The surface this nanobody (VHH) covers is mostly helical: parts of two helices, the loop between them and a spot near the N-terminus. It belongs to an Asn/Gln amidotransferase domain-containing protein from Zingiberales, and the sequence used may be a single domain of that protein.

Target: MKLIVDPAAIEALVDKVLAANPKQLEQYRAGKTRLQGFFAGQVMKESKGKANPLVLNKILGVKLKGES

Starting binder: QVQLVESGGGLVQAGGSLRLSCAASGRTSSLADMGWFRQAQGKEREFVATIILKFGYTYYTNSVKGRFTISRDDATNTVYLQMNSLKPEDTAIYYCAAAKYFFPFNYYREEDVDYWGQGTQVTVSS

Folding the sequences together gives this model.
């Protein structure tokens, strides 16, 4: 299985997942920070397991912190 | 509910190897991750290793990289920790952990663990 390691490709998947899950994003911003794992799971599903998990979680951390 | 049962702990000389097992039973289809934490006497419980059950990705704390290998057997819902080149500082109670969400790699917190095993003692003598 070949990983997607391109940060731009993974960022696009993250943006799609965050946009598709606005209630969970609201809950994350309200303090349910464990929901980062929910978003990571959705990105892994969308990429059929090919998204690099370390790159994915780095990008999620930045996106989730920076959107206040 | 999920039950986790560890085995494989014991006493070993420095430089030796042990293989820990964690058998999961119950509603295991709800699990996203399984992994291992450890707690040395007088210290906080710390993350050791995790595996994403569906996709097989692994992550390790820095002090065990290259020495420990986590793996799984999906048919039996069993996760293994192969511990090689053991050092006295690896002495701890090792706990199996399981979670419903993917662990946020690099920053796994025990608050994110949904199920714990009872622990198995690993003692490494010099």
């Amino acid at each position: 299985m070949k990983l997607i390691v391109d940060p731009a490709a993974i960022e696009a998947l993250v943006d799609k997942v965050l946009a598709a899950n606005p209630k969970q994003l609201e809950q994350y911003r309200a303090g349910k920070t464990r929901l980062q794992g929910f978003f990571a799971g959705q990105v892994m599903k969308e990429s059929k397991g090919k998204a690099n998990p370390l790159v994915l979680n780095k990008i999620l951390g930045v996106k989730l912190k920076g959107e206040s | 509910q999920v039950q986790l049962v560890e085995s494989g702990g014991g006493l070993v000389q420095a430089g030796g190897s042990l293989r820990l097992s964690c058998a999961a039973s119950g509603r295991t289809s709800s699990l996203a991750d399984m992994g291992w934490f450890r707690q040395a006497q007088g210290k906080e419980r710390e993350f050791v290793a995790t595996i994403i059950l569906k996709f097989g990705y692994t992550y390790y704390t820095n002090s065990v990289k290259g020495r420990f290998t986590i793996s799984r057997d999906d048919a039996t819902n069993t996760v293994y920790l192969q511990m090689n080149s053991l050092k006295p500082e690896d002495t701890a109670i090792y706990y199996c952990a399981a979670a419903k969400y993917f662990f946020p790699f690099n920053y796994y917190r025990e608050e994110d663990v949904d199920y714990w095993g009872q622990g198995t003692q690993v003692t490494v003598s010099s």

On the target, the first helical stretch runs from T33 to K45, the loop includes K48, G49 and N52, and the next helix supplies P53, L54 and N57. L3 lies beside the loop. Numbering is sequential along each chain and follows no antibody scheme.

All structures and binding outcomes here come from computed models of the complex, and none is measured. Every mutation is in the binder, and each trial is compared with the baseline, the best design up to that point.

## Trial 1

I52M/F55Y changes two CDR2 residues. The starting binder has no reliably modelled position on the target, so neither old side chain has contacts to report. The predicted consequence for complex formation is a gain, and this becomes the baseline.

M52 rests against target P53, and Y55 lies over target M44 and G49. Flexible methionine may mould itself to the proline ring, while tyrosine keeps an aromatic face and adds a hydroxyl that tolerates solvent. Either mutation, or both, could be responsible.

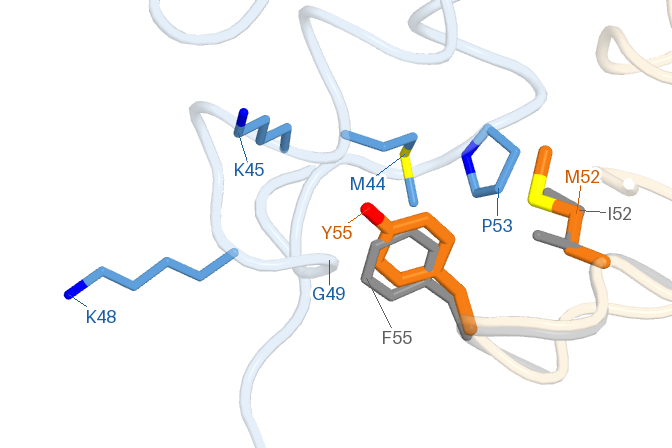
I52M/F55Y near target M44, G49 and P53, with old side chains in gray, new ones in orange and target residues in blue. In every panel, a dashed line is a polar contact in that particular model; the text goes by what most predictions agree on, which may be fewer bonds.

## Trial 2

N106Y/D112N alters CDR3, where N106 has no lasting contact and D112 makes a backbone hydrogen bond with target R34. Applied to the baseline, the pair is predicted to be detrimental to binding and is dropped.

Y106 only grazes target N57. N112 keeps the hydrogen bond, but binder Y101 loses its contact with target L35. Removing a negative charge near arginine may cost something, as may adding a large ring with little to rest on.

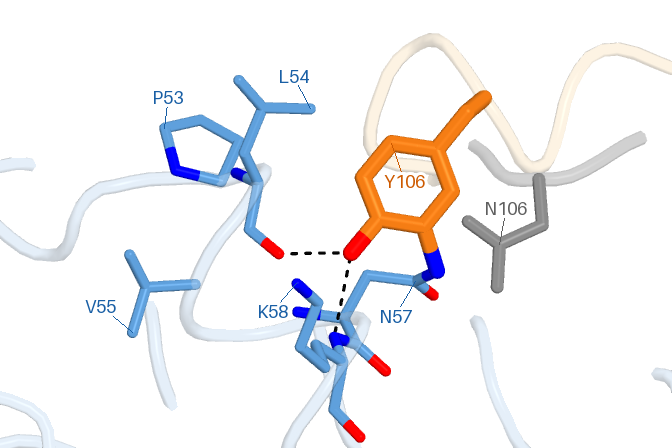
N106Y beside target P53, L54 and N57.

## Trial 3

Y55I/Y57N replaces two CDR2 tyrosines. Y55 covers target M44 and G49, while Y57 touches target L3, M44 and P53 and hydrogen-bonds to the G49 backbone. The pair probably impairs binding severely, and the baseline stands.

The variant can no longer be placed with confidence. Branched isoleucine and small, polar asparagine presumably cannot replace two broad rings on this largely nonpolar patch, though their separate costs are unknown.

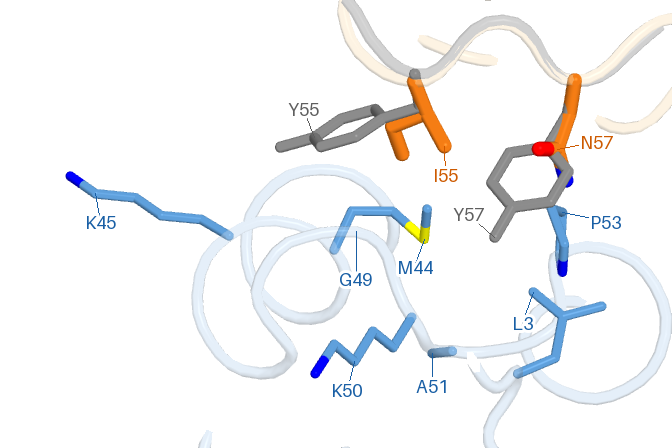
Y55I/Y57N, laid onto the earlier design's pose, near target L3, M44, G49 and P53.

## Trial 4

F105L/N106P returns to CDR3. F105 leans on target P53 and L54, and N106 has no regular partner. The binder with both mutations is a stronger predicted hit than the baseline and takes its place.

L105 makes a backbone hydrogen bond with target N57, P106 takes over contact with L54, and binder P104 reaches target Q36. Binder Y57 gives up its M44 contact and its bond to G49. Proline may stiffen the loop while a smaller residue at 105 lets it settle, but neither mutation is tested alone.

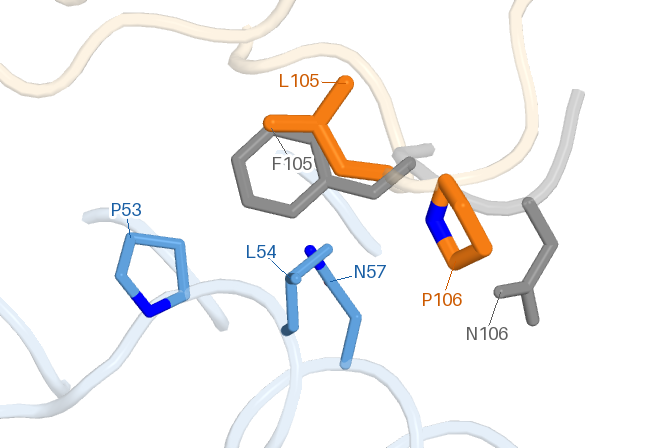
F105L/N106P beside target P53, L54 and N57.

## Trial 5

Y101Q removes a CDR3 ring that spans target R34, L35, G37 and F38. With this mutation the binder is expected to hold the target less strongly, so Y101 stays.

Q101 keeps G37 and F38 and adds a hydrogen bond to the F38 backbone, but no longer covers R34 or L35. Binder L105 also trades its N57 bond for contact with L54. The new hydrogen bond apparently does not repay the loss of broad aromatic coverage.

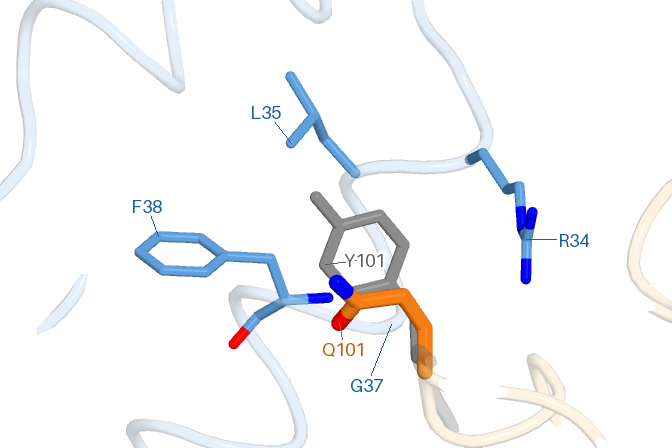
Y101Q with target R34, L35, G37 and F38.

## Trial 6

Y101Q/L105I pairs the same replacement of the ring over target R34, L35, G37 and F38 with a change to the leucine whose backbone bonds to target N57. The computed effect on complex formation is a loss, and neither mutation is kept.

Q101 behaves as before. I105 retains the N57 bond and touches P53 and L54, while binder Y57 regains M44 and its G49 bond. These additions do not rescue the design, and the missing tyrosine is the likeliest reason.

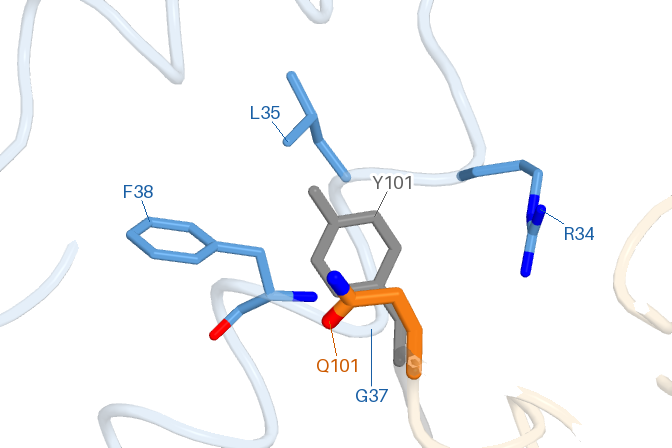
Y101Q among target R34, L35, G37 and F38.

## Trial 7

A32S adds a hydroxyl to a CDR1 residue with no consistent target contact. In this binder it is predicted to be neutral for binding, and the baseline is unchanged.

S32 finds no partner either, which probably explains the indifference. The bond between binder L105 and target N57 disappears without an evident penalty, suggesting that it is not decisive by itself.

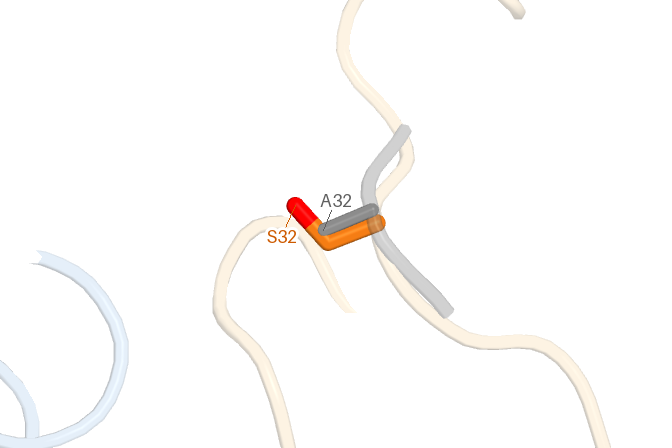
A32S, with no target residue near enough to be drawn.

## Trial 8

Y57W/L105E changes both loops. Y57 sits against target L3 and P53, and L105 makes its backbone bond with target N57. Together the mutations probably weaken binding, and they are set aside.

W57 keeps both contacts, adds target N52 and hydrogen-bonds to the G49 backbone. E105 loses the N57 bond and merely brushes L54 and N57. A charge beside nonpolar L54 is a plausible liability, although the tryptophan cannot be cleared just because it touches more.

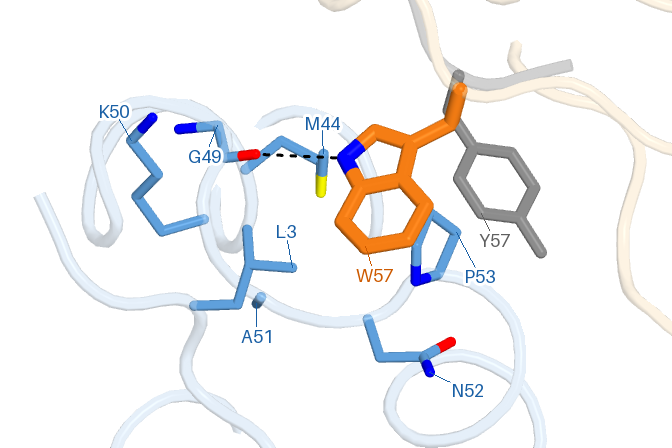
Y57W near target L3, G49, N52 and P53.

## Trial 9

Y55M/F102W alters two aromatics that share target M44. Y55 also covers G49, while F102 in CDR3 lies across A40 and G41. This variant is a far weaker predicted hit than the baseline and is discarded.

Modelling gives it no dependable binding position. Alanine and glycine leave a shallow, flat place on the helix that may fit phenylalanine but not the larger tryptophan. Alternatively, the damage may come from losing the ring at 55, which is also missing in trial 3.

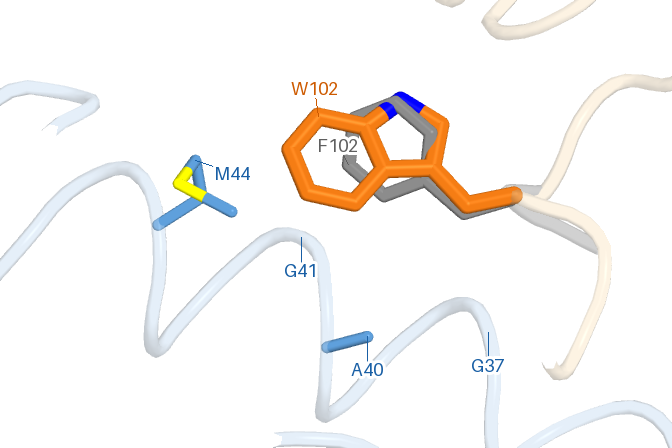
F102W beside target G37, A40, G41 and M44.

## Trial 10

F102K puts a positive charge in place of the ring lying on target A40, G41 and M44. So mutated, the binder is predicted to bind much less strongly, and F102 stays.

K102 touches A40 and P53 but leaves G41 and M44. The disturbance spreads: binder M52 moves from P53 to M44, P104 loses Q36 and P106 loses L54, although Y57 recovers M44 and its G49 bond. A thin, charged chain seems a poor substitute for a flat hydrophobic one that helps seat both loops.

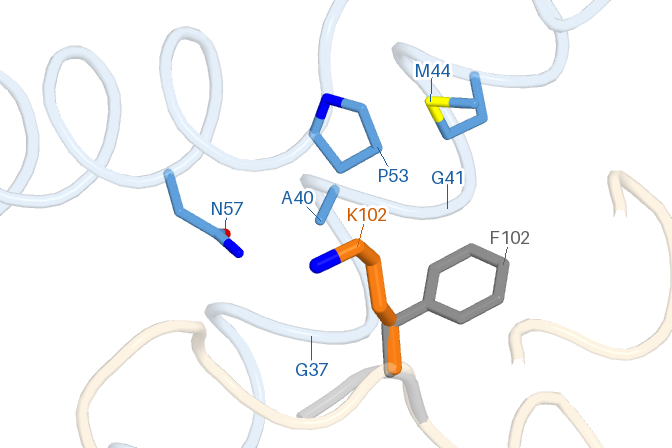
F102K near target A40, G41, M44 and P53.

## Trial 11

Y57F/Y59E changes the CDR2 tyrosines that touch target L3 and P53 (Y57) and target L54 (Y59). For complex formation the prediction is a loss, so both tyrosines remain.

F57 leaves L3 and lies on P53 and L54, while E59 still reaches L54. In CDR3, P106 loses L54, and L105 touches it at the expense of the N57 bond. Glutamate is probably a poorer neighbour for leucine than an aromatic ring, but the missing hydroxyl at 57 could also matter.

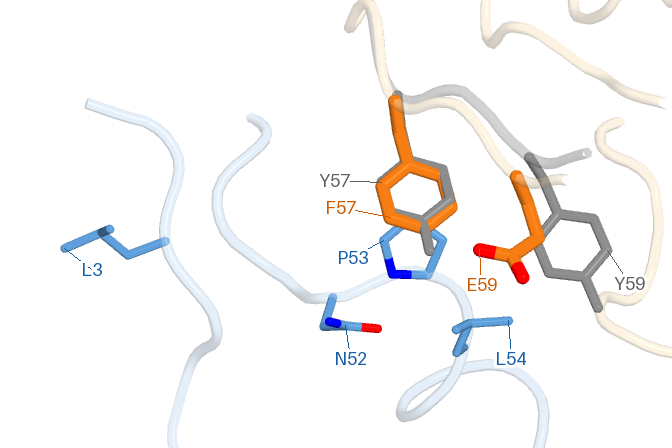
Y57F/Y59E with target L3, P53 and L54.

## Trial 12

F102E places a negative charge where phenylalanine covers target A40, G41 and M44. This mutation is predicted to be detrimental to binding and is not carried forward.

E102 keeps G41 and M44 but loses A40. Binder P106 releases L54, L105 swaps its N57 bond for L54, and Y57 regains M44 and its G49 bond. The penalty is smaller than with lysine, yet the cost of either charge suggests that this spot favors a nonpolar side chain.

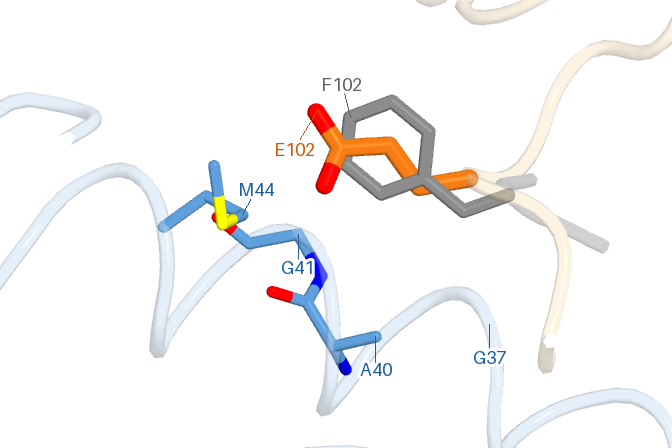
F102E beside target A40, G41 and M44.

## Trial 13

Y101Q/L105K replaces the tyrosine across target R34, L35, G37 and F38 together with the leucine bonded through its backbone to target N57. The combination probably impairs binding greatly and is dropped.

No convincing arrangement of the complex emerges. Since Y101Q costs less alone or with L105I, the lysine appears to add damage of its own, at least in this background. Its charge may sit badly beside target P53 and L54.

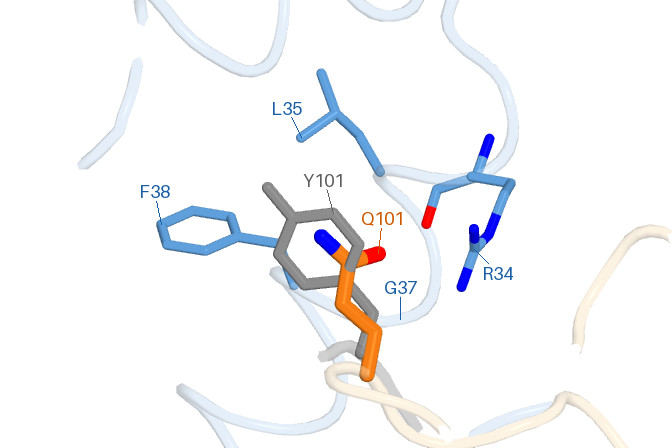
Y101Q near target R34, L35, G37 and F38.

## Trial 14

Y108V shrinks a CDR3 residue that has no persistent contact with the target. The resulting binder is a stronger predicted hit and becomes the baseline.

V108 makes no stable contact either, and binder P104 loses target Q36. The contacts do not explain the gain. An indirect effect on the shape of CDR3 is possible but unproven.

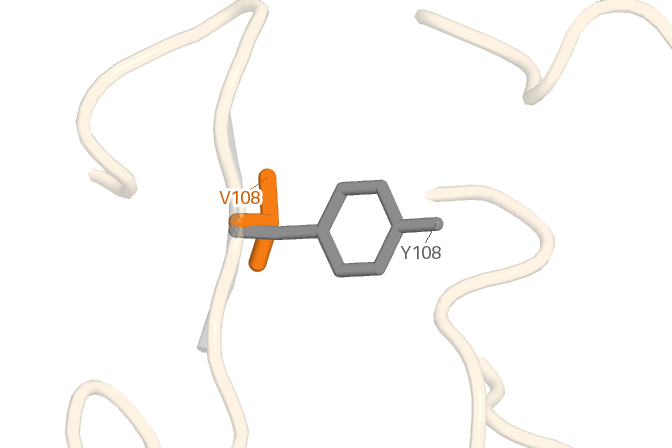
Y108V, with no target residue within drawing range.

## Trial 15

A32S/K100E combines a change at the noncontacting CDR1 alanine with a charge reversal at K100 in CDR3, which only skims target R34. With these mutations the binder is expected to bind about as strongly, and the baseline stays.

Neither new residue engages the target consistently, and binder F102 loses M44. Glutamate might seem a natural partner for R34, but no salt bridge forms, perhaps because position 100 is poorly placed to reach it.

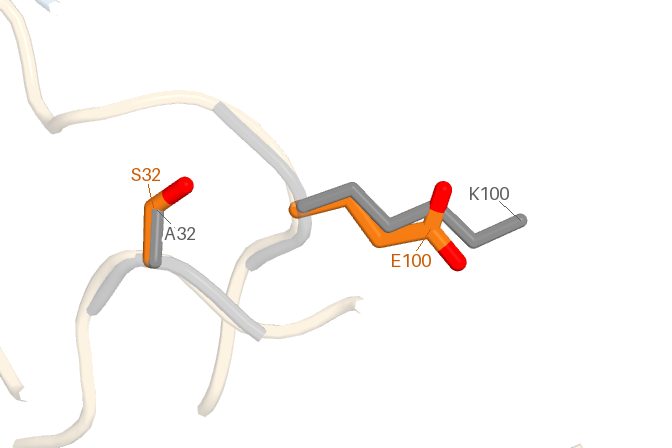
A32S/K100E, with no target residue close enough to show.

## Trial 16

D114K reverses the charge of a CDR3 aspartate that forms a salt bridge with target R34. The modelled consequence for complex formation is a loss, so D114 is retained.

K114 has no lasting partner. The backbone bond with R34 passes from binder D112 to E111, L105 loses its N57 bond, and P104 regains Q36. Breaking the ion pair and bringing a like charge near the arginine is the likely cause.

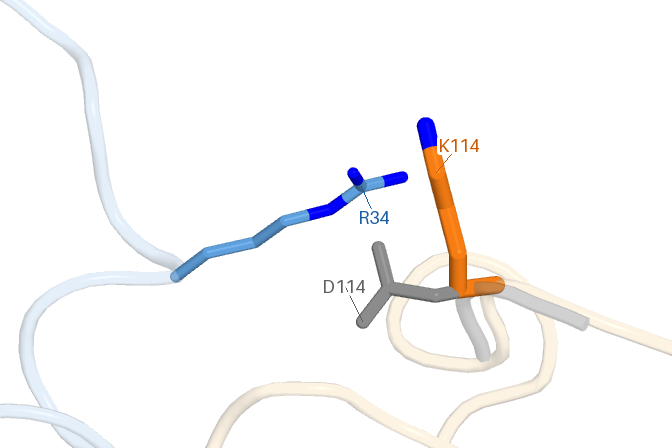
D114K and target R34.

## Trial 17

R109S shortens a CDR3 arginine that makes only glancing contact with target T33. The mutation is predicted to be neutral for binding and is not adopted.

S109 loses that faint contact, and the others hold. The arginine seems to contribute little at this edge of the site.

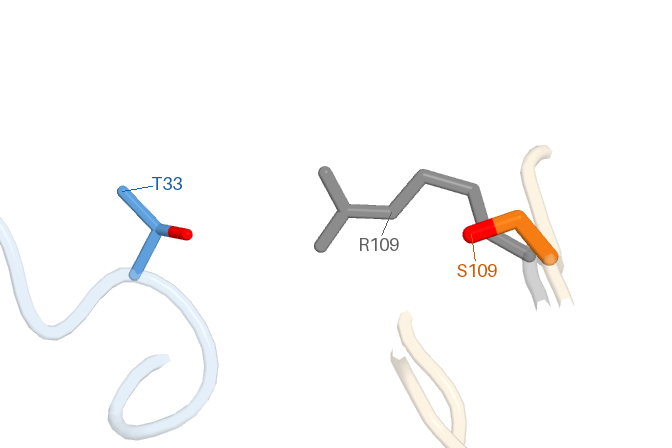
R109S near target T33.

## Trial 18

E111D trims a CDR3 glutamate that just brushes target R34. It probably makes no difference to binding, and the baseline stands.

D111 keeps the charge and the same marginal contact, so side-chain length seems unimportant here.

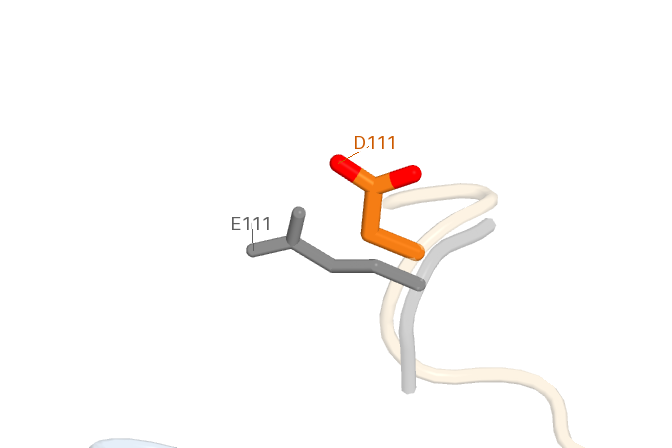
E111D, with no target residue near enough to appear.

## The resulting design

The best design is the trial 14 baseline, carrying I52M/F55Y/F105L/N106P/Y108V. It is predicted to bind far better than the starting nanobody, although confidence in its modelled interface is only moderate.

Final binder: QVQLVESGGGLVQAGGSLRLSCAASGRTSSLADMGWFRQAQGKEREFVATIMLKYGYTYYTNSVKGRFTISRDDATNTVYLQMNSLKPEDTAIYYCAAAKYFFPLPYVREEDVDYWGQGTQVTVSS

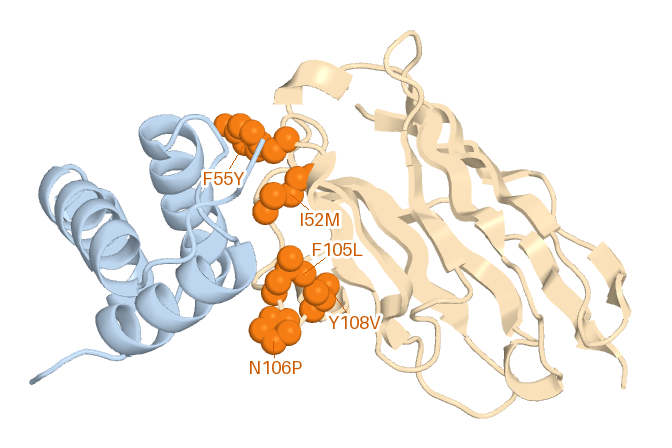
The whole final complex, with the target in pale blue, the binder in pale orange and side chains that differ from the start as orange spheres.

## What this target wants

The predictions favor aromatic coverage of the first helical stretch, with binder Y101 across target R34, L35, G37 and F38, and binder F102 on target A40, G41 and M44. They also favor an acidic residue at binder 114 to pair with target R34, alongside the backbone bond from D112. These preferences have the clearest support, since 101, 102 and 114 are each mutated alone.

Around the target's loop and next helix, the favored side chains are nonpolar or aromatic: binder M52 on P53, Y55 on M44 and G49, Y57 on L3 and P53, and Y59 and P106 on L54, with uncharged L105 beside N57. This evidence comes from paired mutations and is less certain for any one position. Away from the contacts, valine is favored over tyrosine at 108, while the changes tried at 32, 100, 109 and 111 matter little.

The predictions argue against charges at 102 and probably 105, a positive charge at 114, and giving up the ring at 101 or the CDR2 tyrosines. Extra hydrogen bonds or contacts do not reliably make up for such losses.